Scientist: The target is a Colicin D immunity protein domain-containing protein from Xanthomonas, possibly just one domain: MSFPDQITLDESMKLCLLYFERALRSSVMSPEEIYEEFGAHSGVAWELRQELLCGEALIDWDGMAAEQKIAVSRFISILKDMPLSAFSGEGLKDLLDPSWDIFRESANSFMIKDDMEGAG

The starting nanobody, numbered sequentially, is: QVQLVETGGGLVQPGGSLKLSCAASGSISSANFMGWYRQAPGKQRELVATMRSYGKGYSEDSVKGRFTISRDNAKNTVYLQMNSLKPEDTAVYYCNAFRINGGFKQYWGQGTQVTVSS

Folding the sequences together gives this model.
Amino acid sequence: MSFPDQITLDESMKLCLLYFERALRSSVMSPEEIYEEFGAHSGVAWELRQELLCGEALIDWDGMAAEQKIAVSRFISILKDMPLSAFSGEGLKDLLDPSWDIFRESANSFMIKDDMEGAG
Amino acid sequence: QVQLVETGGGLVQPGGSLKLSCAASGSISSANFMGWYRQAPGKQRELVATMRSYGKGYSEDSVKGRFTISRDNAKNTVYLQMNSLKPEDTAVYYCNAFRINGGFKQYWGQGTQVTVSS
């Protein structure tokens, strides 16, 4: 029996990074845009959360600089503190929860700081 | 437990089209991501396209505008529409799914050969 070579740890972490960054960019869109991007169904808020939690794997990855790990860890902590009411399985209504507005502001601030420092 | 089976590969002339299918035999929850990779002889495996459980698919720059990923959740199947094929697209194409819940887990299909040759 022959299967393709197993994806390496480094390749796995780069995939996590891809999904995390994509989810972060999605999270700063309007609630209506997020809802449509995730297929306009009842579980959209939960799915966005699961994608953002890809960042949790990056905290232990040697391929990420220490200061970036700290920033990601802080962002993930904020995400995990969001109330369960933001994930009630009510589709767009979940994304209208005030906690998503607060989350979006935090995500925008994080991306603006990272872009300024990374872009030079 | 998830098993992935790719179909639709074959021999095609430059400029031609193929549609790959990846059927899943287990439940792929809305939290799983699916995608297509390819590996040409002597080259590293590269990501081609990724797909959310619902909603938008993304194609990588090397195939943007030519390859489109789509998903039919009722059939537990992900597709890769490949247009304007070039000899450099020749590779074994692999379907991949991963799950974040309860740890980072990946599932791979056996691959399907695509050969673009005149």

Colleague: All structures and outcomes here are a model's predictions, plausible but unconfirmed by measurement.

Scientist: We begin with F98I/K105H in the nanobody's CDR3, where F98 rests against target L15 and Y19, and K105 has no lasting contact. What happens?

Colleague: The calculation favors the pair, which becomes the parent sequence. I98 keeps only Y19 and H105 stays free, but binder Y37 picks up target L15 and binder T50 hydrogen-bonds to Y19. Neither mutation can be credited alone.

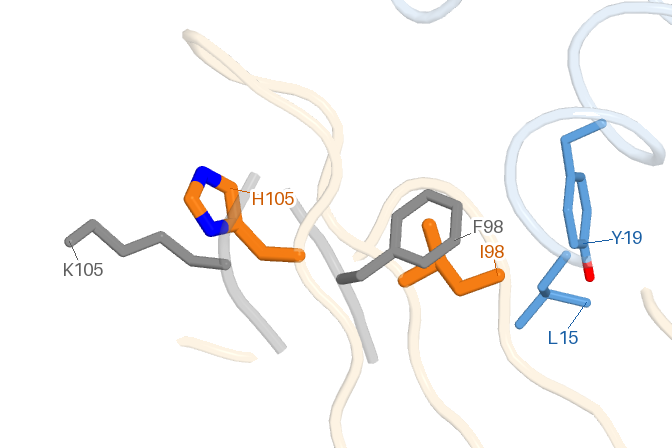
F98I/K105H near target L15 and Y19, with old side chains gray, new ones orange and target residues blue. The close-ups each come from a single predicted structure, whose polar contacts are dashed; the text counts only contacts that most of the models share.

Scientist: And Y58L/I100R? Y58, in CDR2, lies against target R22, and I100, in CDR3, against Q50 and E51.

Colleague: That is disfavored. L58 still meets R22, but R100 touches only Q50, forming no salt bridge with E51 that might repay the lost packing.

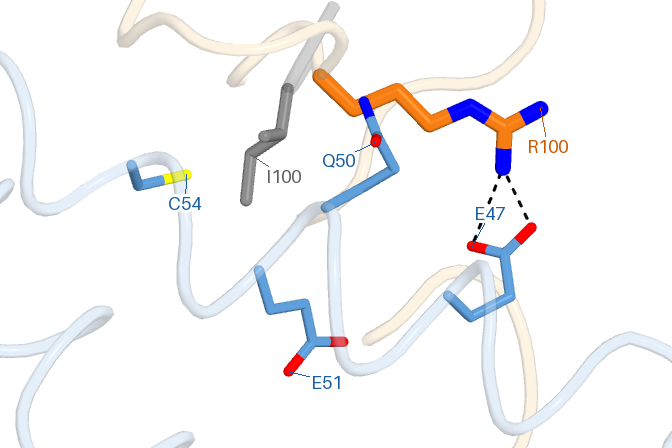
I100R beside target Q50, E51 and C54.

Scientist: What about I98F/F104V? I98 touches target Y19, while F104, also in CDR3, covers L15, C16, Y19 and C54.

Colleague: The calculation is indifferent, so the parent sequence stays. F98 takes over that largely hydrophobic patch, and V104 meets target C54 and A57. One ring may be substituting for the other.

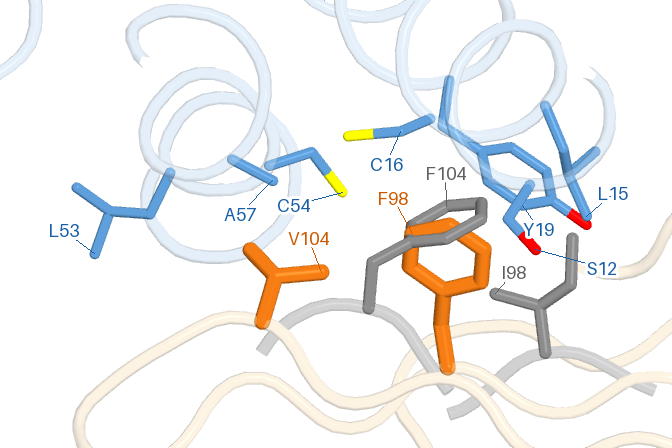
I98F/F104V among target L15, C16, Y19, C54 and A57.

Scientist: R52, in CDR2, forms salt bridges with target E37 and E51 and leans on F38. How does R52H fare?

Colleague: It is strongly disfavored. The nanobody shifts, and H52 hydrogen-bonds to E51 alone. Short and mostly neutral, histidine probably cannot span both carboxylates.

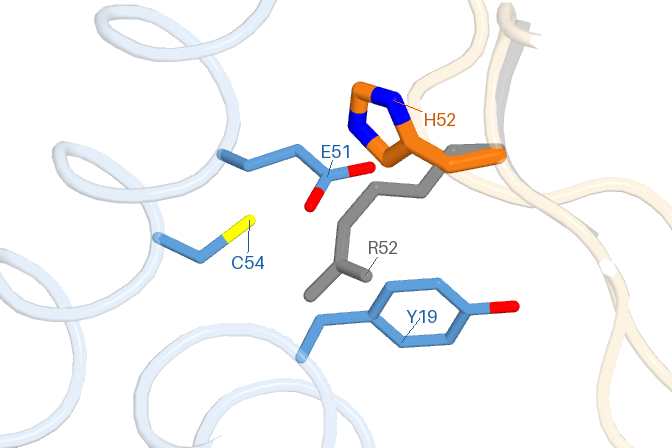
R52H near target Y19 and E51, with the old binder overlaid on the new pose.

Scientist: Next is G55R/Y58H in CDR2. G55 grazes target E37, F38 and G39, and Y58 contacts R22.

Colleague: The calculation disfavors it. R55 only brushes E37, and H58 has no stable partner. Losing the packing on R22 may contribute.

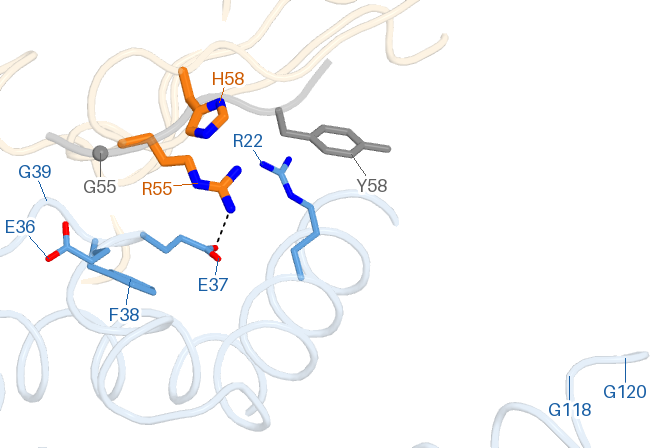
G55R/Y58H near target R22, E37, F38 and G39.

Scientist: Suppose R52Y replaces the arginine bridging target E37 and E51?

Colleague: This is heavily disfavored, and the model cannot place the nanobody reliably. Tyrosine offers bulk without positive charge, which this acidic site seems to need.

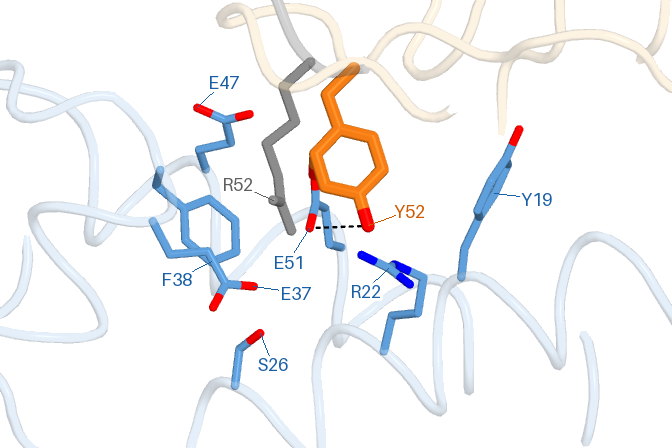
R52Y with target E37, F38 and E51.

Scientist: Y54, in CDR2, sits against target H41. What does Y54D do?

Colleague: The calculation strongly disfavors it, finding no dependable binding arrangement. Aspartate removes the ring and adds negative charge near an acidic surface, and either could hurt.

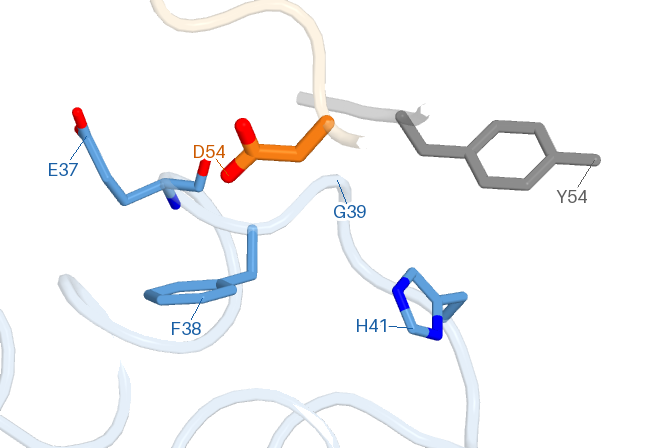
Y54D near target E37 and H41.

Scientist: Then F33H/I100P? F33, in CDR1, touches target Y19 and E51, and I100 touches Q50 and E51.

Colleague: Together they are disfavored. H33 keeps Y19 and P100 keeps Q50, but both lose E51. Proline may also constrain the loop, though this round cannot separate the mutations.

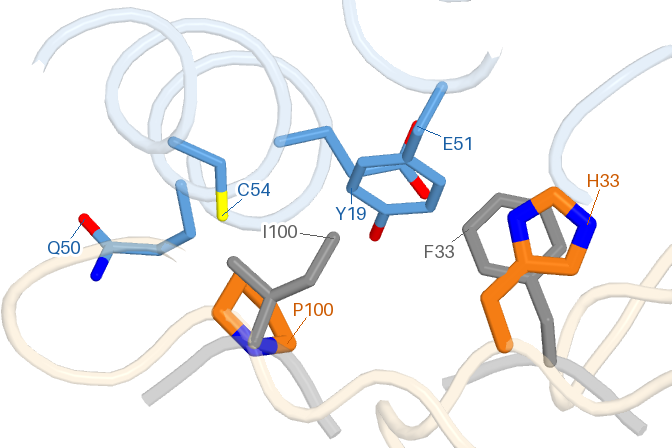
F33H/I100P with target Y19, Q50, E51 and C54.

Scientist: How about F104I, at the ring covering target L15, C16, Y19 and C54?

Colleague: It is disfavored by the calculation. I104 reaches only C16. With isoleucine at 98 too, the patch probably lacks a side chain broad enough to cover it.

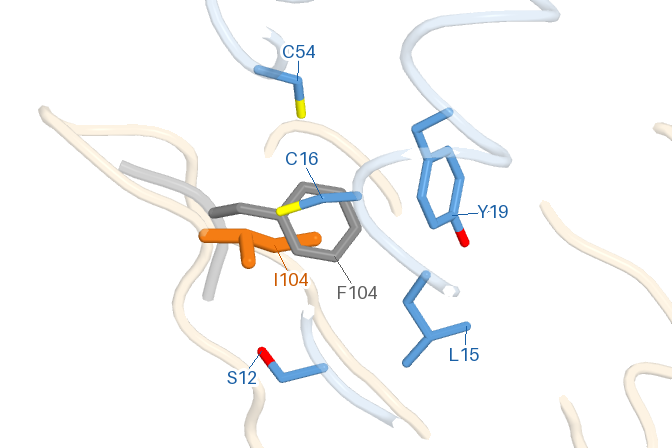
F104I against target L15, C16, Y19 and C54.

Scientist: Now I98F/Q106V in CDR3. I98 touches target Y19, while Q106 hydrogen-bonds to S12 and contacts L15.

Colleague: This pair is favored and becomes the parent sequence. F98 covers target L15, C16, Y19 and C54, while binder F104 trades L15 and Y19 for S12 and M13. V106 packs against S12 and L15 without the hydrogen bonds. Broader nonpolar coverage may explain the gain, though neither mutation is isolated.

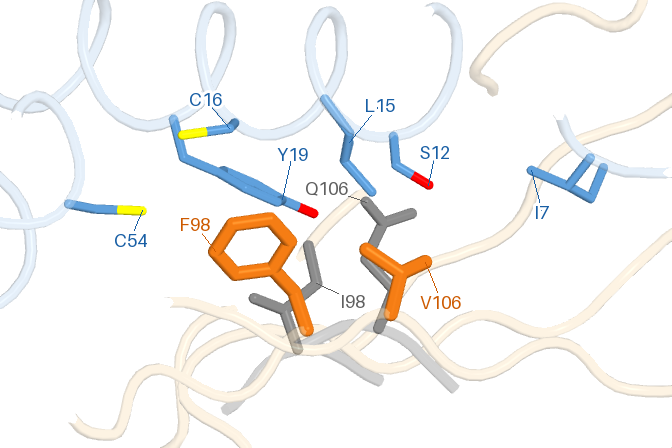
I98F/Q106V along target S12, L15, C16, Y19 and C54.

Scientist: What of F33K/R52K? F33 contacts target Y19 and E51, and R52 pairs with E37 and E51.

Colleague: The calculation heavily disfavors it and yields no trustworthy complex. Lysine keeps the charge at 52 but lacks arginine's broad hydrogen-bonding head. Losing the ring at 33 could matter as much.

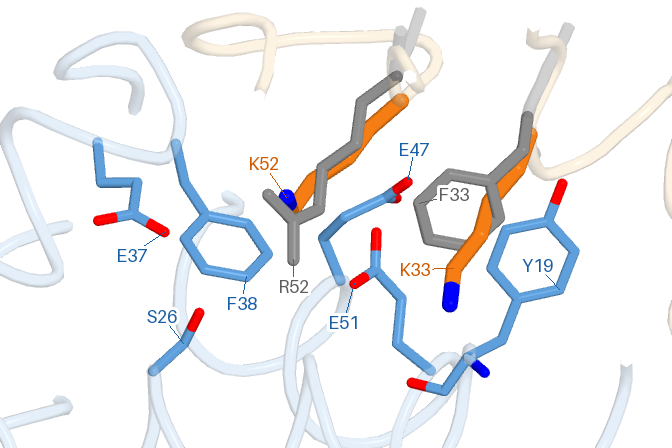
F33K/R52K near target Y19, E37 and E51.

Scientist: And Y54V/I100L, where Y54 meets target H41, and I100 meets Q50, E51 and C54?

Colleague: Strongly disfavored. V54 still touches H41, while L100 loses E51, and binder E60 loses its salt bridge to target R22. These modest changes don't readily explain so large a drop.

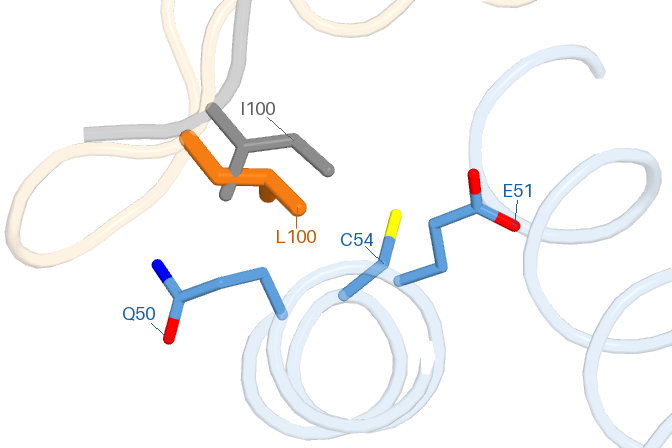
I100L beside target Q50, E51 and C54.

Scientist: F98 lies across target L15, C16, Y19 and C54. What happens with F98W?

Colleague: The calculation sharply disfavors it, with no credible placement of the nanobody. Tryptophan is probably too large for a space that accepts phenylalanine or isoleucine.

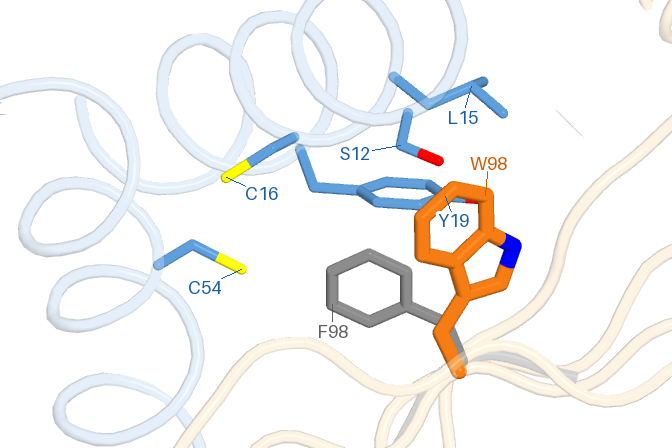
F98W among target L15, C16, Y19 and C54.

Scientist: Consider F33P, at the ring touching target Y19 and E51.

Colleague: That is heavily disfavored. P33 scarcely reaches either, and binder F98 loses target C16 and C54. The ring may help seat its neighbors, or proline may distort the backbone.

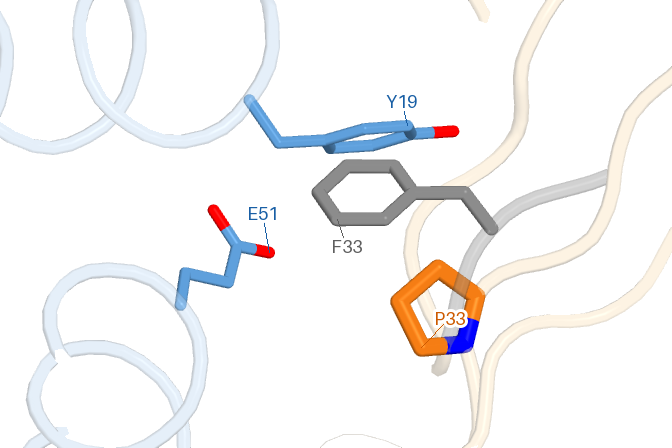
F33P near target Y19 and E51.

Scientist: And F33H alone, facing the same Y19 and E51?

Colleague: The calculation favors it, making this the parent sequence. H33 stays against Y19 and hydrogen-bonds to E51, so a polar ring seems to suit both partners. This casts suspicion on I100P in the earlier pairing, although the parent sequence differed then.

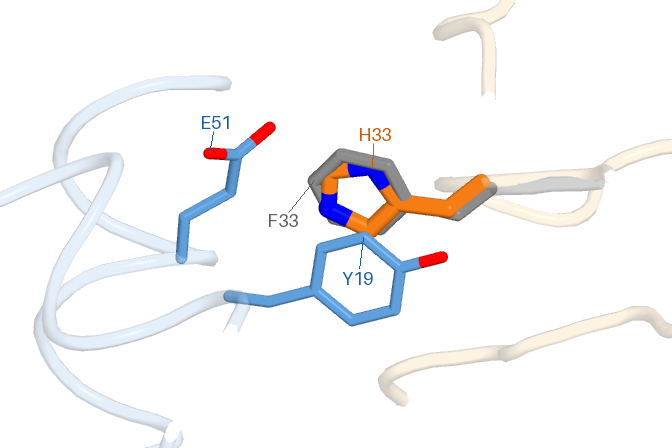
F33H between target Y19 and E51.

Scientist: What about H33E/Y54F? H33 contacts target Y19 and hydrogen-bonds to E51, and Y54 rests on H41.

Colleague: It is strongly disfavored. F54 keeps target H41 and adds E47. E33 gains a salt bridge to target R22 but sits near the like-charged E51, and binder T50 loses Y19 and R22. Repulsion is a plausible cause, though Y54F may contribute.

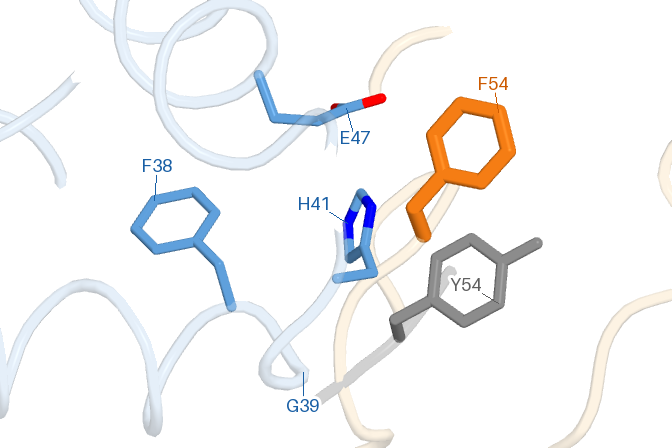
Y54F near target H41 and E47.

Scientist: Then Y54T/Y58E? Y54 touches target H41, while Y58 lies against R22 and hydrogen-bonds to E37.

Colleague: The calculation strongly disfavors this too. T54 hydrogen-bonds to target H41 and E47, and E58 pairs with R22 but approaches the negative E37. The new polar contacts apparently cannot offset that repulsion and the lost rings.

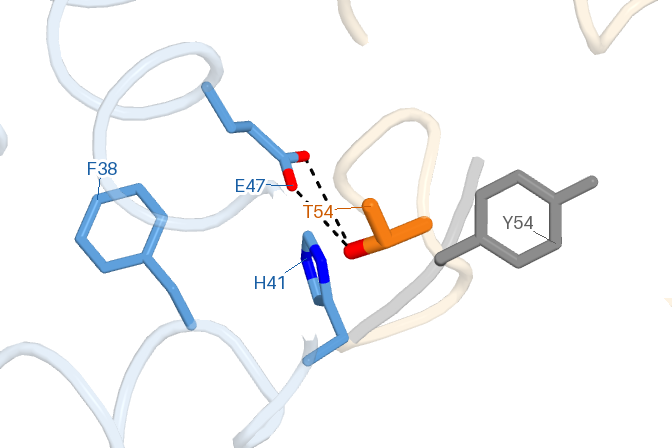
Y54T near target H41 and E47, with the old binder overlaid on the new pose.

Scientist: Which design comes out best overall?

Colleague: The one carrying F33H, K105H and Q106V, with F98 restored. The calculation favors it greatly over the start and models its interface confidently: QVQLVETGGGLVQPGGSLKLSCAASGSISSANHMGWYRQAPGKQRELVATMRSYGKGYSEDSVKGRFTISRDNAKNTVYLQMNSLKPEDTAVYYCNAFRINGGFHVYWGQGTQVTVSS

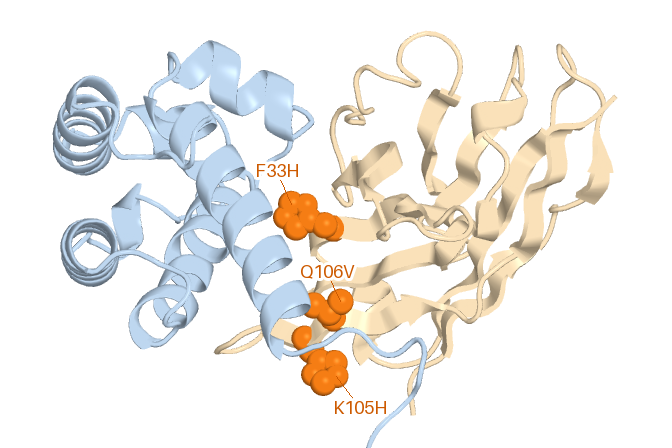
The final complex, with the target pale blue, the binder pale orange and side chains that differ from the start as orange spheres.

Scientist: So what does this target want from a binder?

Colleague: The predictions favor arginine at binder position 52, bridging target E37 and E51, and histidine at 33, packing against Y19 while hydrogen-bonding to E51. They favor nonpolar CDR3 side chains over the helical surface around target L15, C16, Y19 and C54: phenylalanines at 98 and 104, accompanied by isoleucine at 100 and valine at 106.

They also favor keeping the tyrosines at 54 and 58, against target H41 and R22, though most replacements came with a second mutation. They argue against tryptophan at 98, proline at 33, and acidic residues at 33, 54 or 58. Target R22 lies close to E37 and E51, so a carboxylate that pairs with it also risks repulsion.